User: The target is a HEPN domain-containing protein, and the binder is an antibody Fv. How does the starting design sit on it?

Target: MLAQYRINQAYEALQEAELLFNNMMNPRSVINRLYYAMFYSVLALLVYEQYGSSKHKGVISYFNKRFIKEGIFPEKTAKVINKAFEMRIRGDYEEYSELTREEVQPFIEGAKDFVHTIEEHLKKFQLV

Starting design: VH: QVQLVESGGGVVQPGRSLRLSCAASGFTFSGYQMHWVRQTPDRGLEWVAIILTEEGYAFYADSVKGRFTISRDNYKNTLYLQMNSLRAEDTAVYFCARLNLLATLFYSQSYWGQGTLVTVSS VL: DIQMTQSPSTLSASVGDRVTITCRASQSIYDSLAWYQQKPGKAPKLLIYKASNLKTGVPSRFSGSGSGTEFTLTISGLQPDDFVTYYCLQYDGTFTFGQGTKVEIK

Structure prediction before any mutation:
Amino acid sequence: MLAQYRINQAYEALQEAELLFNNMMNPRSVINRLYYAMFYSVLALLVYEQYGSSKHKGVISYFNKRFIKEGIFPEKTAKVINKAFEMRIRGDYEEYSELTREEVQPFIEGAKDFVHTIEEHLKKFQLV
Amino acid sequence: QVQLVESGGGVVQPGRSLRLSCAASGFTFSGYQMHWVRQTPDRGLEWVAIILTEEGYAFYADSVKGRFTISRDNYKNTLYLQMNSLRAEDTAVYFCARLNLLATLFYSQSYWGQGTLVTVSS
Amino acid sequence: DIQMTQSPSTLSASVGDRVTITCRASQSIYDSLAWYQQKPGKAPKLLIYKASNLKTGVPSRFSGSGSGTEFTLTISGLQPDDFVTYYCLQYDGTFTFGQGTKVEIK
Repeated sequence: MLAQYRINQAYEALQEAELLFNNMMNPRSVINRLYYAMFYSVLALLVYEQYGSSKHKGVISYFNKRFIKEGIFPEKTAKVINKAFEMRIRGDYEEYSELTREEVQPFIEGAKDFVHTIEEHLKKFQLV
Repeated sequence: QVQLVESGGGVVQPGRSLRLSCAASGFTFSGYQMHWVRQTPDRGLEWVAIILTEEGYAFYADSVKGRFTISRDNYKNTLYLQMNSLRAEDTAVYFCARLNLLATLFYSQSYWGQGTLVTVSS
Repeated sequence: DIQMTQSPSTLSASVGDRVTITCRASQSIYDSLAWYQQKPGKAPKLLIYKASNLKTGVPSRFSGSGSGTEFTLTISGLQPDDFVTYYCLQYDGTFTFGQGTKVEIK
């Protein structure tokens, strides 16, 4: 099932982020994996929606409108993925200040909580 | 069916090199982290290395750092372990593995090859 | 590095017995612990993941418990095929096997 595959991608990305962080790798690589973990979990959620784009901005915008604005998940949930998306873009194109381990560390728990929230929603409603 | 088949084991002298291969089939190889794990009668199972899906990042057990290199060819669906500066304590059966132990929605999965024997002796 | 201490190294028991195998981690690994069974000449087989979740198809006589630093595998009512070797694996960000427990017939 496609939703199951997407949740598996999310957990693989979380494990990679922890390996990268624990081995003192570039904080940009860590935040990138944490963002993808959350993004893949949203893709799993969207399998059950009438929505057909996988473009990052479109997916996040739809998630914010459909699940956050309508009160299905708390606004705090949206902040984590939105901030991670911004941090990911900031580092890609701007030769801006380096991301630090301290900036990225809170996102490890944030992304885990995000993916867990999505998985619990999928389980609760048995959207299989 | 997920299938992992190791090859390349053999008898080599200390200080020499050997390359192991693991042919993968039955799944999207490029989408999964892959492991090497080795086993001896006296030390049991010992994790050796992991290669990630992201940018080919790799991590190693302390006992093999600087001597072993894990790599993958996603076009050939093949995992490799290059073993340099081999020592007697590297004598073991080497397994490649795909370990998915975190996901609860799918039930966790653990796939292993049959193993290939490496013997390092004079 | 996270050290795993598995005990006992060898365990003698009879068919029908209840046995317990323990793994201790040198730091909290939360629930990121798996138990494997290995028959001679075969690859390890996953029994338990996330400390207590039984892998589909594994008999219910196997159970796992624990969190943090101490974990147990319990086999209730040993069967002839259970007299083999067991390993724990911690996978909290890194990977470490316990030393193994050989379960032998008394």

Advisor: It lies across the target's helices, mainly using its heavy chain (HC), with a little help from the light chain (LC). Numbering is sequential along each chain, and binder residues are marked HC or LC.

In CDR-H2, HC Ile50, Leu52, Tyr57 and Phe59 cover a hydrophobic patch formed by target Leu19, Leu20 and Met25, and HC Glu54 makes a salt bridge with target Arg33. HC Gln33, Thr53 and Asn100 supply hydrogen bonds around target Glu12 and Glu16. CDR-H3 stretches past target Tyr11 to Glu119 and Lys123. Nothing here is measured: every structure and effect on binding is a model's prediction.

User: True or false: HC L52I+F59W+N100R would cost the binder some binding.

Advisor: True, a large loss is predicted. In the parent sequence, the best design so far, HC Leu52 and Phe59 rest on the hydrophobic patch and HC Asn100 hydrogen-bonds to target Glu12. The variant cannot be placed reliably, and this step does not separate the effects of its changes.

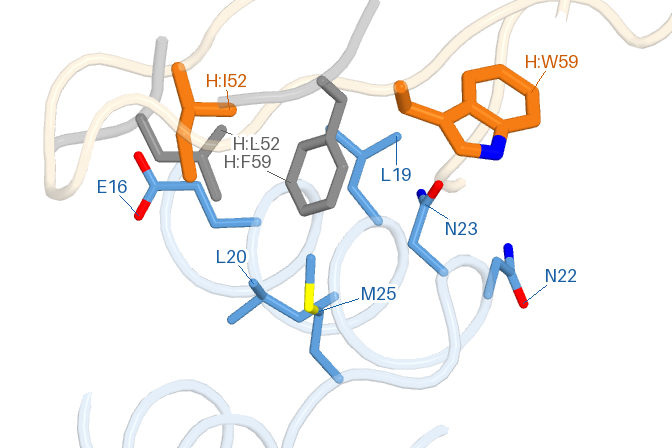
HC L52I and F59W are shown near target Glu16, Leu19, Leu20 and Met25, with old side chains gray, new ones orange and target residues blue. Throughout, dashed lines are the polar contacts of just the one model drawn; the description keeps to bonds found in a majority of the models.

User: Explain briefly how HC L102D changes binding.

Advisor: It sharply erodes predicted binding. HC Leu102 in CDR-H3 lies against target Tyr11 and Gln15, while the aspartate variant has no dependable pose. A short, charged side chain probably gives up that packing and is unwelcome on an already acidic helix.

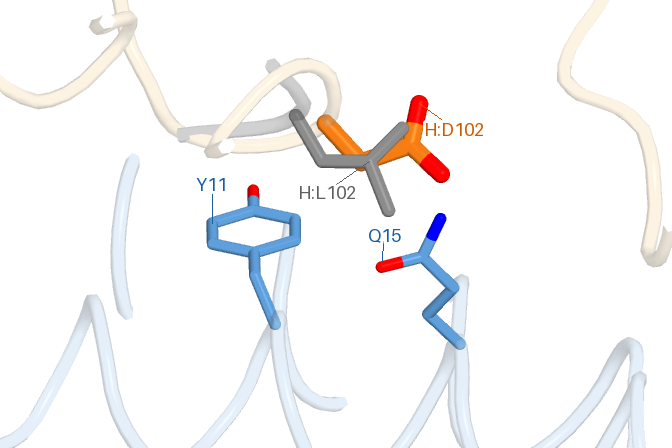
HC L102D is shown with target Tyr11 and Gln15.

User: Would HC L52I alone be an affinity-maturing change?

Advisor: No, predicted affinity stays flat. Isoleucine, similarly sized and nonpolar, meets target Glu16 and Leu20 as leucine does. HC Glu54 adds a hydrogen bond to target Asn32 without evident benefit, and the parent sequence stands.

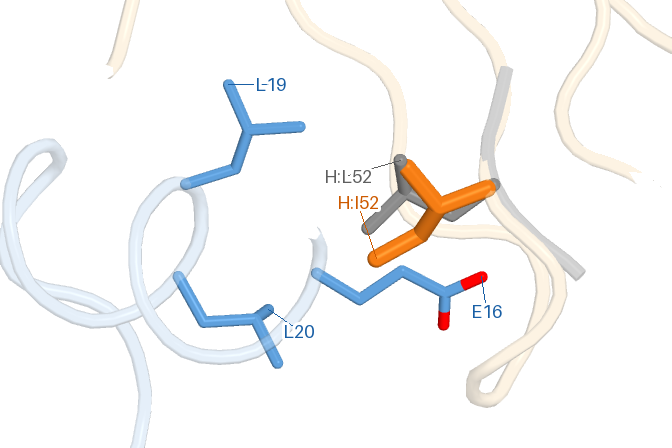
HC L52I is shown with target Glu16, Leu19 and Leu20.

User: Might HC L52N be expected to bind more poorly?

Advisor: Yes, far poorer binding is expected. No trustworthy pose emerges to compare with leucine's packing against target Glu16 and Leu20. Asparagine is close to leucine in size, so its polarity is the likelier problem.

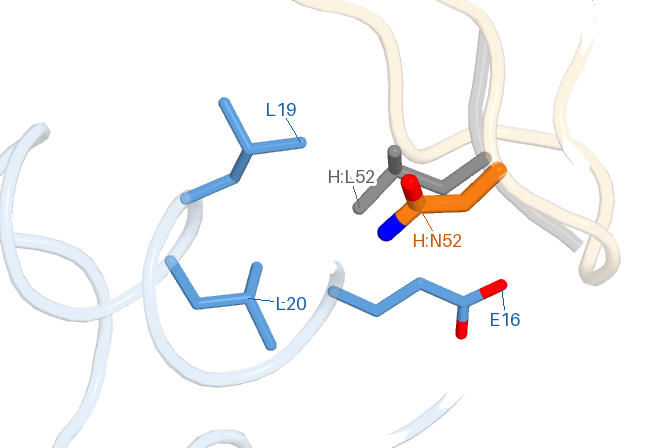
HC L52N appears beside target Glu16, Leu19 and Leu20.

User: Compared with the parent sequence, does HC A103L improve binding?

Advisor: No, predicted binding declines. HC Ala103 in CDR-H3 touches target Tyr11, and leucine keeps that contact while also reaching Ile7 and Asn8. The added contacts do not explain the decline.

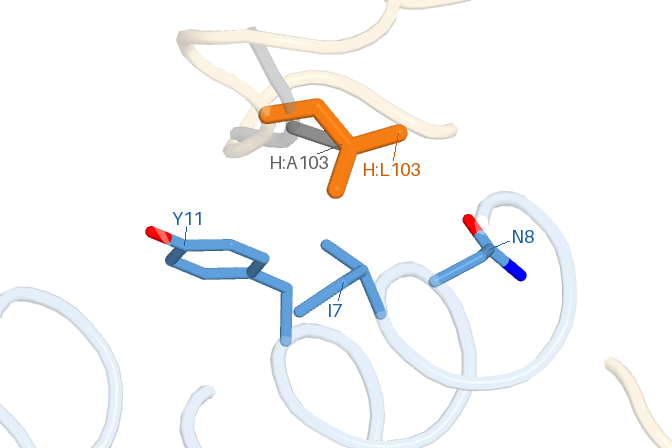
HC A103L is shown with target Ile7, Asn8 and Tyr11.

User: For deciding what to keep, should HC L52Y bind worse than the parent sequence?

Advisor: Yes, it is predicted to bind far worse. Its placement is uncertain, but the space leucine occupies against target Glu16 and Leu20 may not accommodate a long aromatic side chain.

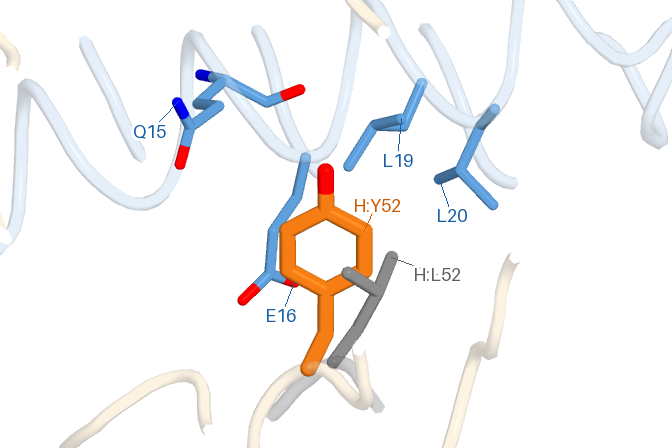
HC L52Y is laid onto the earlier design's pose, near target Gln15, Glu16, Leu19 and Leu20.

User: True or false: HC L52Q would cost some binding.

Advisor: True, the computed loss is large, again without a reliable pose. Like asparagine, glutamine offers a polar amide where leucine offers hydrocarbon to target Leu20. With isoleucine tolerated, this suggests a preference for a compact aliphatic side chain.

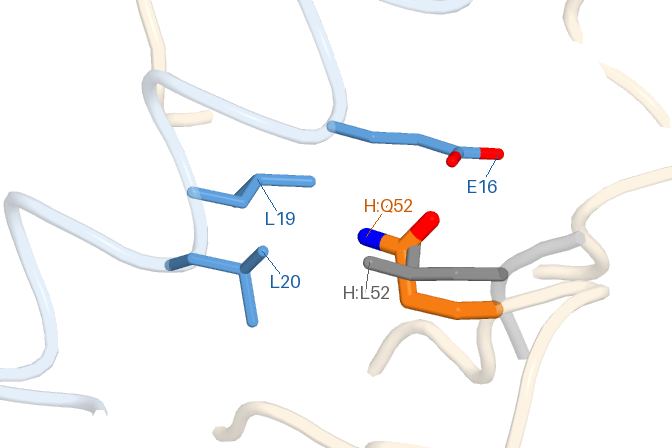
HC L52Q is drawn with target Glu16, Leu19 and Leu20.

User: How does HC I50L change binding?

Advisor: It weakens predicted binding. HC Ile50 rests on target Leu19, which leucine only grazes. HC Phe59 also loses target Leu20, and HC Gln33 loses its bond to the target's Glu12 backbone and its packing against Glu16. Moving the side chain's branch point seems to unsettle the neighbours.

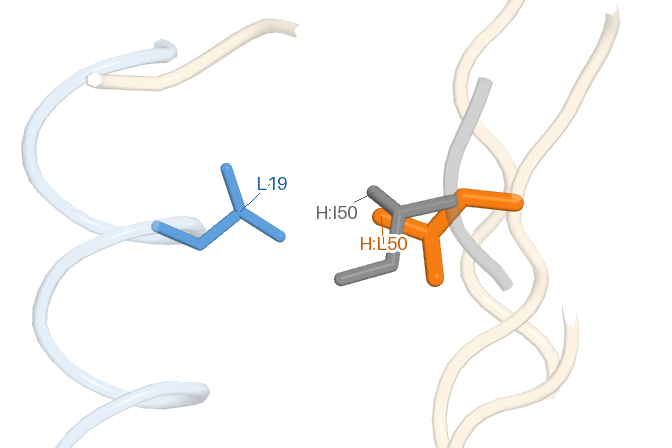
HC I50L is shown with target Leu19.

User: Would HC E54K+Y57A+T104K count as affinity-maturing?

Advisor: No, it erodes modelled affinity. HC Lys54 replaces the salt bridge to target Arg33 with a like charge. HC Ala57 gives up tyrosine's packing on target Leu20 and Met25 and its hydrogen bond to Ser29. HC Lys104 only brushes target His116 and Glu119, where threonine bonds to Glu119 and Lys123. Any of these could contribute.

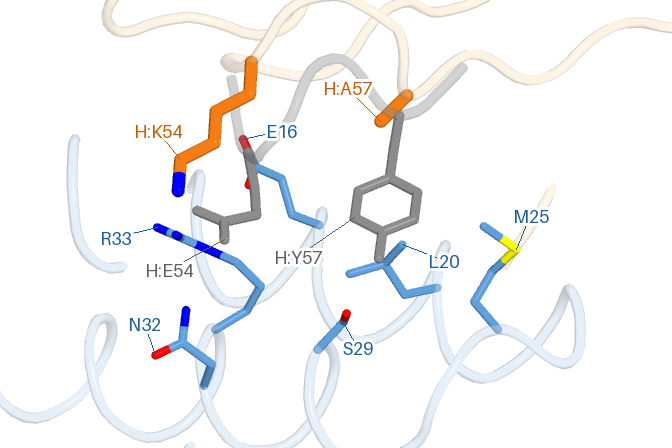
HC E54K and Y57A are shown near target Leu20, Met25, Ser29 and Arg33.

User: Might LC F95W bind more poorly?

Advisor: No, it is expected to bind better, and it joins the parent sequence. Both rings at this CDR-L3 position lie against target Leu19, and the larger indole may cover it more fully. That is tentative, since HC Ile50, Phe59 and Ala103 lose contact with target Leu19, Leu20 and Tyr11, respectively.

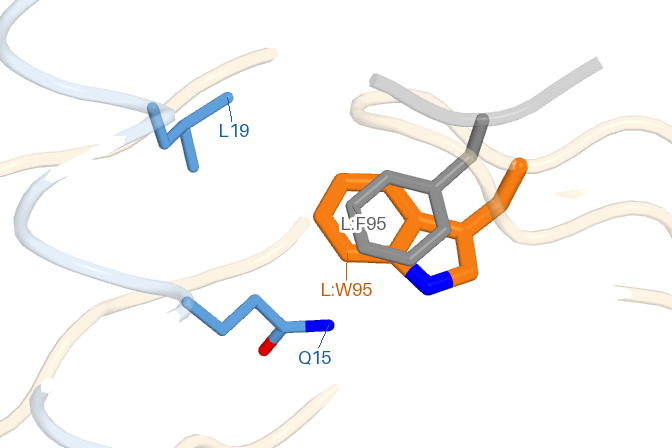
LC F95W is shown with target Gln15 and Leu19.

User: Against this parent sequence, does HC L105K improve binding?

Advisor: No, predicted binding is on a par, so leucine stays. HC Leu105 leans on target Glu119 and Lys123, whereas lysine finds no lasting contact. Leucine's packing here apparently contributes little.

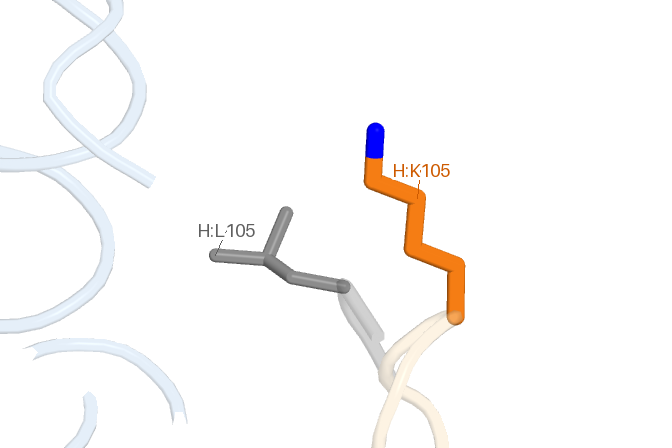
HC L105K is shown with the old binder laid onto the new pose and no target residue close enough to draw.

User: Should HC Q33S bind worse than the parent sequence, or is it one to keep?

Advisor: It is predicted to bind better, and it is kept. In the parent sequence, HC Gln33 in CDR-H1 hydrogen-bonds to target Gln15, Glu16 and the Glu12 backbone. Serine bonds to both glutamate side chains and also reaches Glu12 through its own backbone. A short hydroxyl donor may fit these carboxylates more neatly. Farther off, HC Ala103 regains target Tyr11, and HC Thr104 gains bonds to target Glu119 and Lys123.

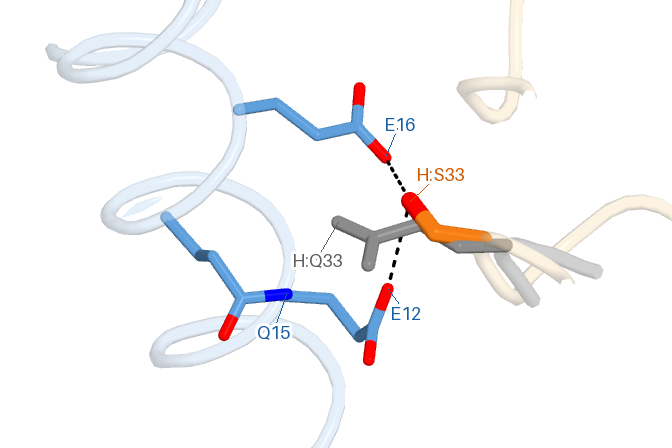
HC Q33S is shown with target Glu12, Gln15 and Glu16.

User: True or false: HC L52H + HC L105D + LC W95E would cost some binding.

Advisor: True, predicted binding falls. HC His52 keeps leucine's contacts and adds target Leu19, but HC Asp105 lets go of target Glu119, Leu122 and Lys123. LC Glu95 merely skims target Gln15, where tryptophan covers Gln15 and Leu19. Lost packing and added acids near an acidic surface are plausible causes, though the pose also shifts and no change is isolated.

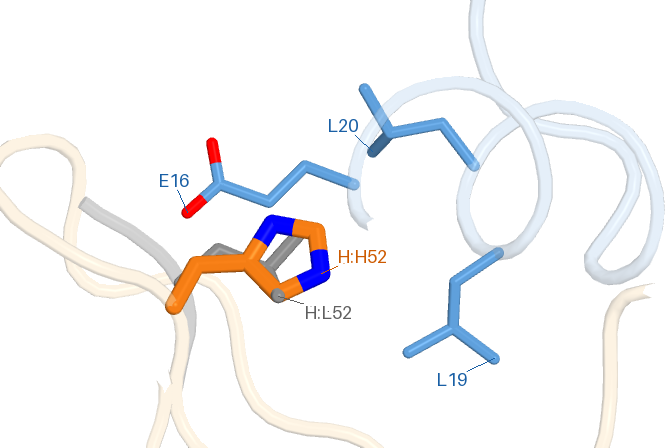
HC L52H is shown with target Glu16, Leu19 and Leu20.

User: Explain briefly what LC T94V does to binding.

Advisor: It leaves predicted binding about as is, and is not carried forward. LC Thr94 in CDR-L3 has no stable contact, and valine scarcely reaches target Leu19. CDR-H3 gains bonds to target Tyr11 and Gln15 but loses others to Glu119 and Lys123, perhaps an even trade.

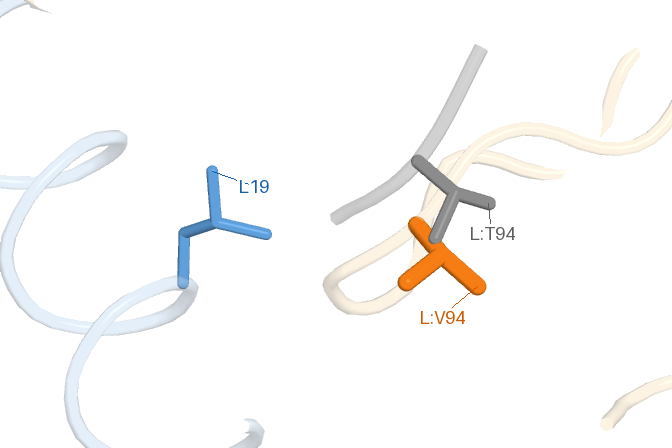
LC T94V is shown with target Leu19.

User: Would HC T104P+L105F+Y107G be considered affinity-maturing?

Advisor: Yes, predicted affinity rises, and this becomes the parent sequence. HC Pro104 trades threonine's hydrogen bonds to target Glu119 and Lys123 for packing against Tyr11 and His116. HC Phe105 keeps the backbone bond to target Glu119 and the packing on Glu119 and Lys123, leaving Leu122 but adding His116 and Glu120. HC Gly107 drops tyrosine's faint touch on target Gln4. Elsewhere, HC Tyr32 gains a hydrogen bond to target Asn8.

Proline may stiffen the loop while glycine lets it turn and phenylalanine spreads over the helix, but the credit belongs to the set.

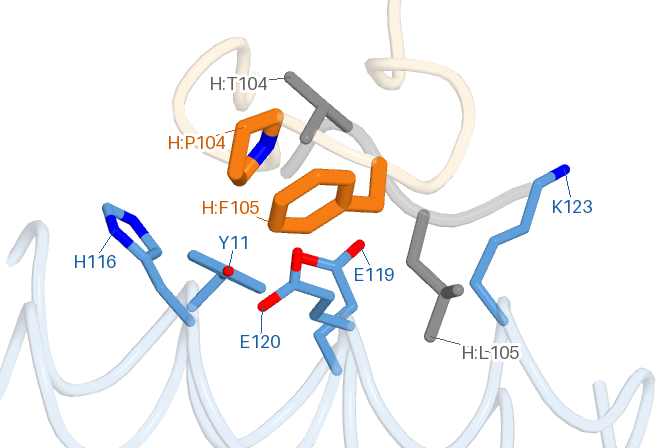
HC T104P and L105F are shown near target Tyr11, His116, Glu119, Glu120 and Lys123, with the old binder laid onto the new pose.

User: Might HC S110N be expected to bind more poorly?

Advisor: No, similar binding is expected. Neither serine nor asparagine at this CDR-H3 position holds a contact with the target, and the parent sequence is unchanged.

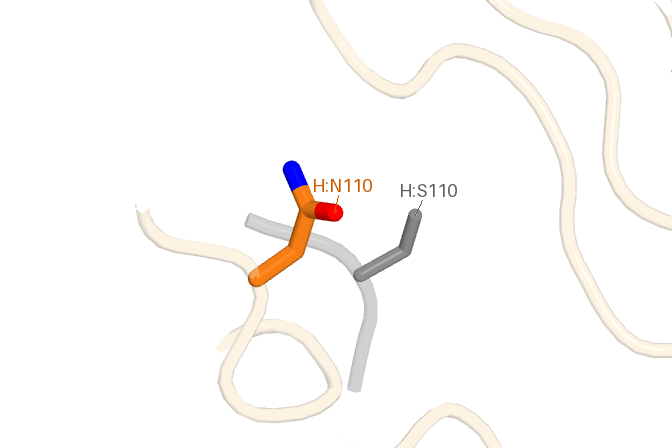
HC S110N is shown with no target residue near enough to draw.

User: Compared with the parent sequence, does HC R98M improve binding?

Advisor: No, computed binding declines, so arginine stays. HC Arg98, at the base of CDR-H3, only grazes target Asn8, and methionine makes no lasting contact. However, HC Tyr32 loses its hold on target Asn8, and HC Asn100 loses its bond to the target's Tyr11 backbone. Arginine probably helps position these neighbours.

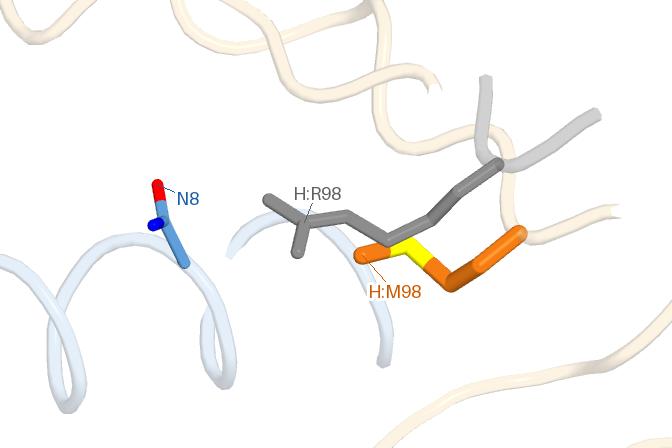
HC R98M is shown with target Asn8.

User: Which design is best overall?

Advisor: The one carrying HC Q33S+T104P+L105F+Y107G and LC F95W. It is predicted to bind far better than the starting design, and its interface is modelled with confidence.

Final design: VH: QVQLVESGGGVVQPGRSLRLSCAASGFTFSGYSMHWVRQTPDRGLEWVAIILTEEGYAFYADSVKGRFTISRDNYKNTLYLQMNSLRAEDTAVYFCARLNLLAPFFGSQSYWGQGTLVTVSS VL: DIQMTQSPSTLSASVGDRVTITCRASQSIYDSLAWYQQKPGKAPKLLIYKASNLKTGVPSRFSGSGSGTEFTLTISGLQPDDFVTYYCLQYDGTWTFGQGTKVEIK

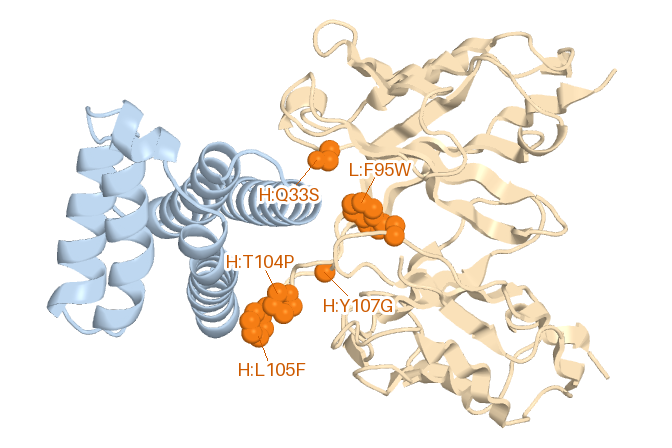
The whole final complex shows the target in pale blue and the binder in pale orange, with side chains that differ from the start as orange spheres.

User: What does this target want from a binder?

Advisor: The predictions favor nonpolar cover over target Leu19, Leu20 and Met25: isoleucine at HC 50, leucine or isoleucine at HC 52, and tryptophan at LC 95, alongside the aromatic HC Tyr57 and Phe59. At target Glu12 and Glu16 they favor small, neutral hydrogen-bond donors, namely HC Ser33, Thr53 and Asn100, while HC Glu54 pairs with target Arg33.

In CDR-H3, they favor HC Leu102 and a small HC Ala103 against target Tyr11. HC Pro104, Phe105 and Gly107 are supported as a group, with the loop lying along target His116 to Lys123 and HC Phe106 reaching target Gln4 and Ile7. HC Arg98 seems worth keeping despite its slight direct contact.

They argue against amides or tyrosine at HC 52, aspartate at HC 102, leucine at HC 50 or 103, and methionine at HC 98. Combinations that put lysine near target Arg33 or swap packing residues for acids also lower predicted binding, though their individual changes are not separated.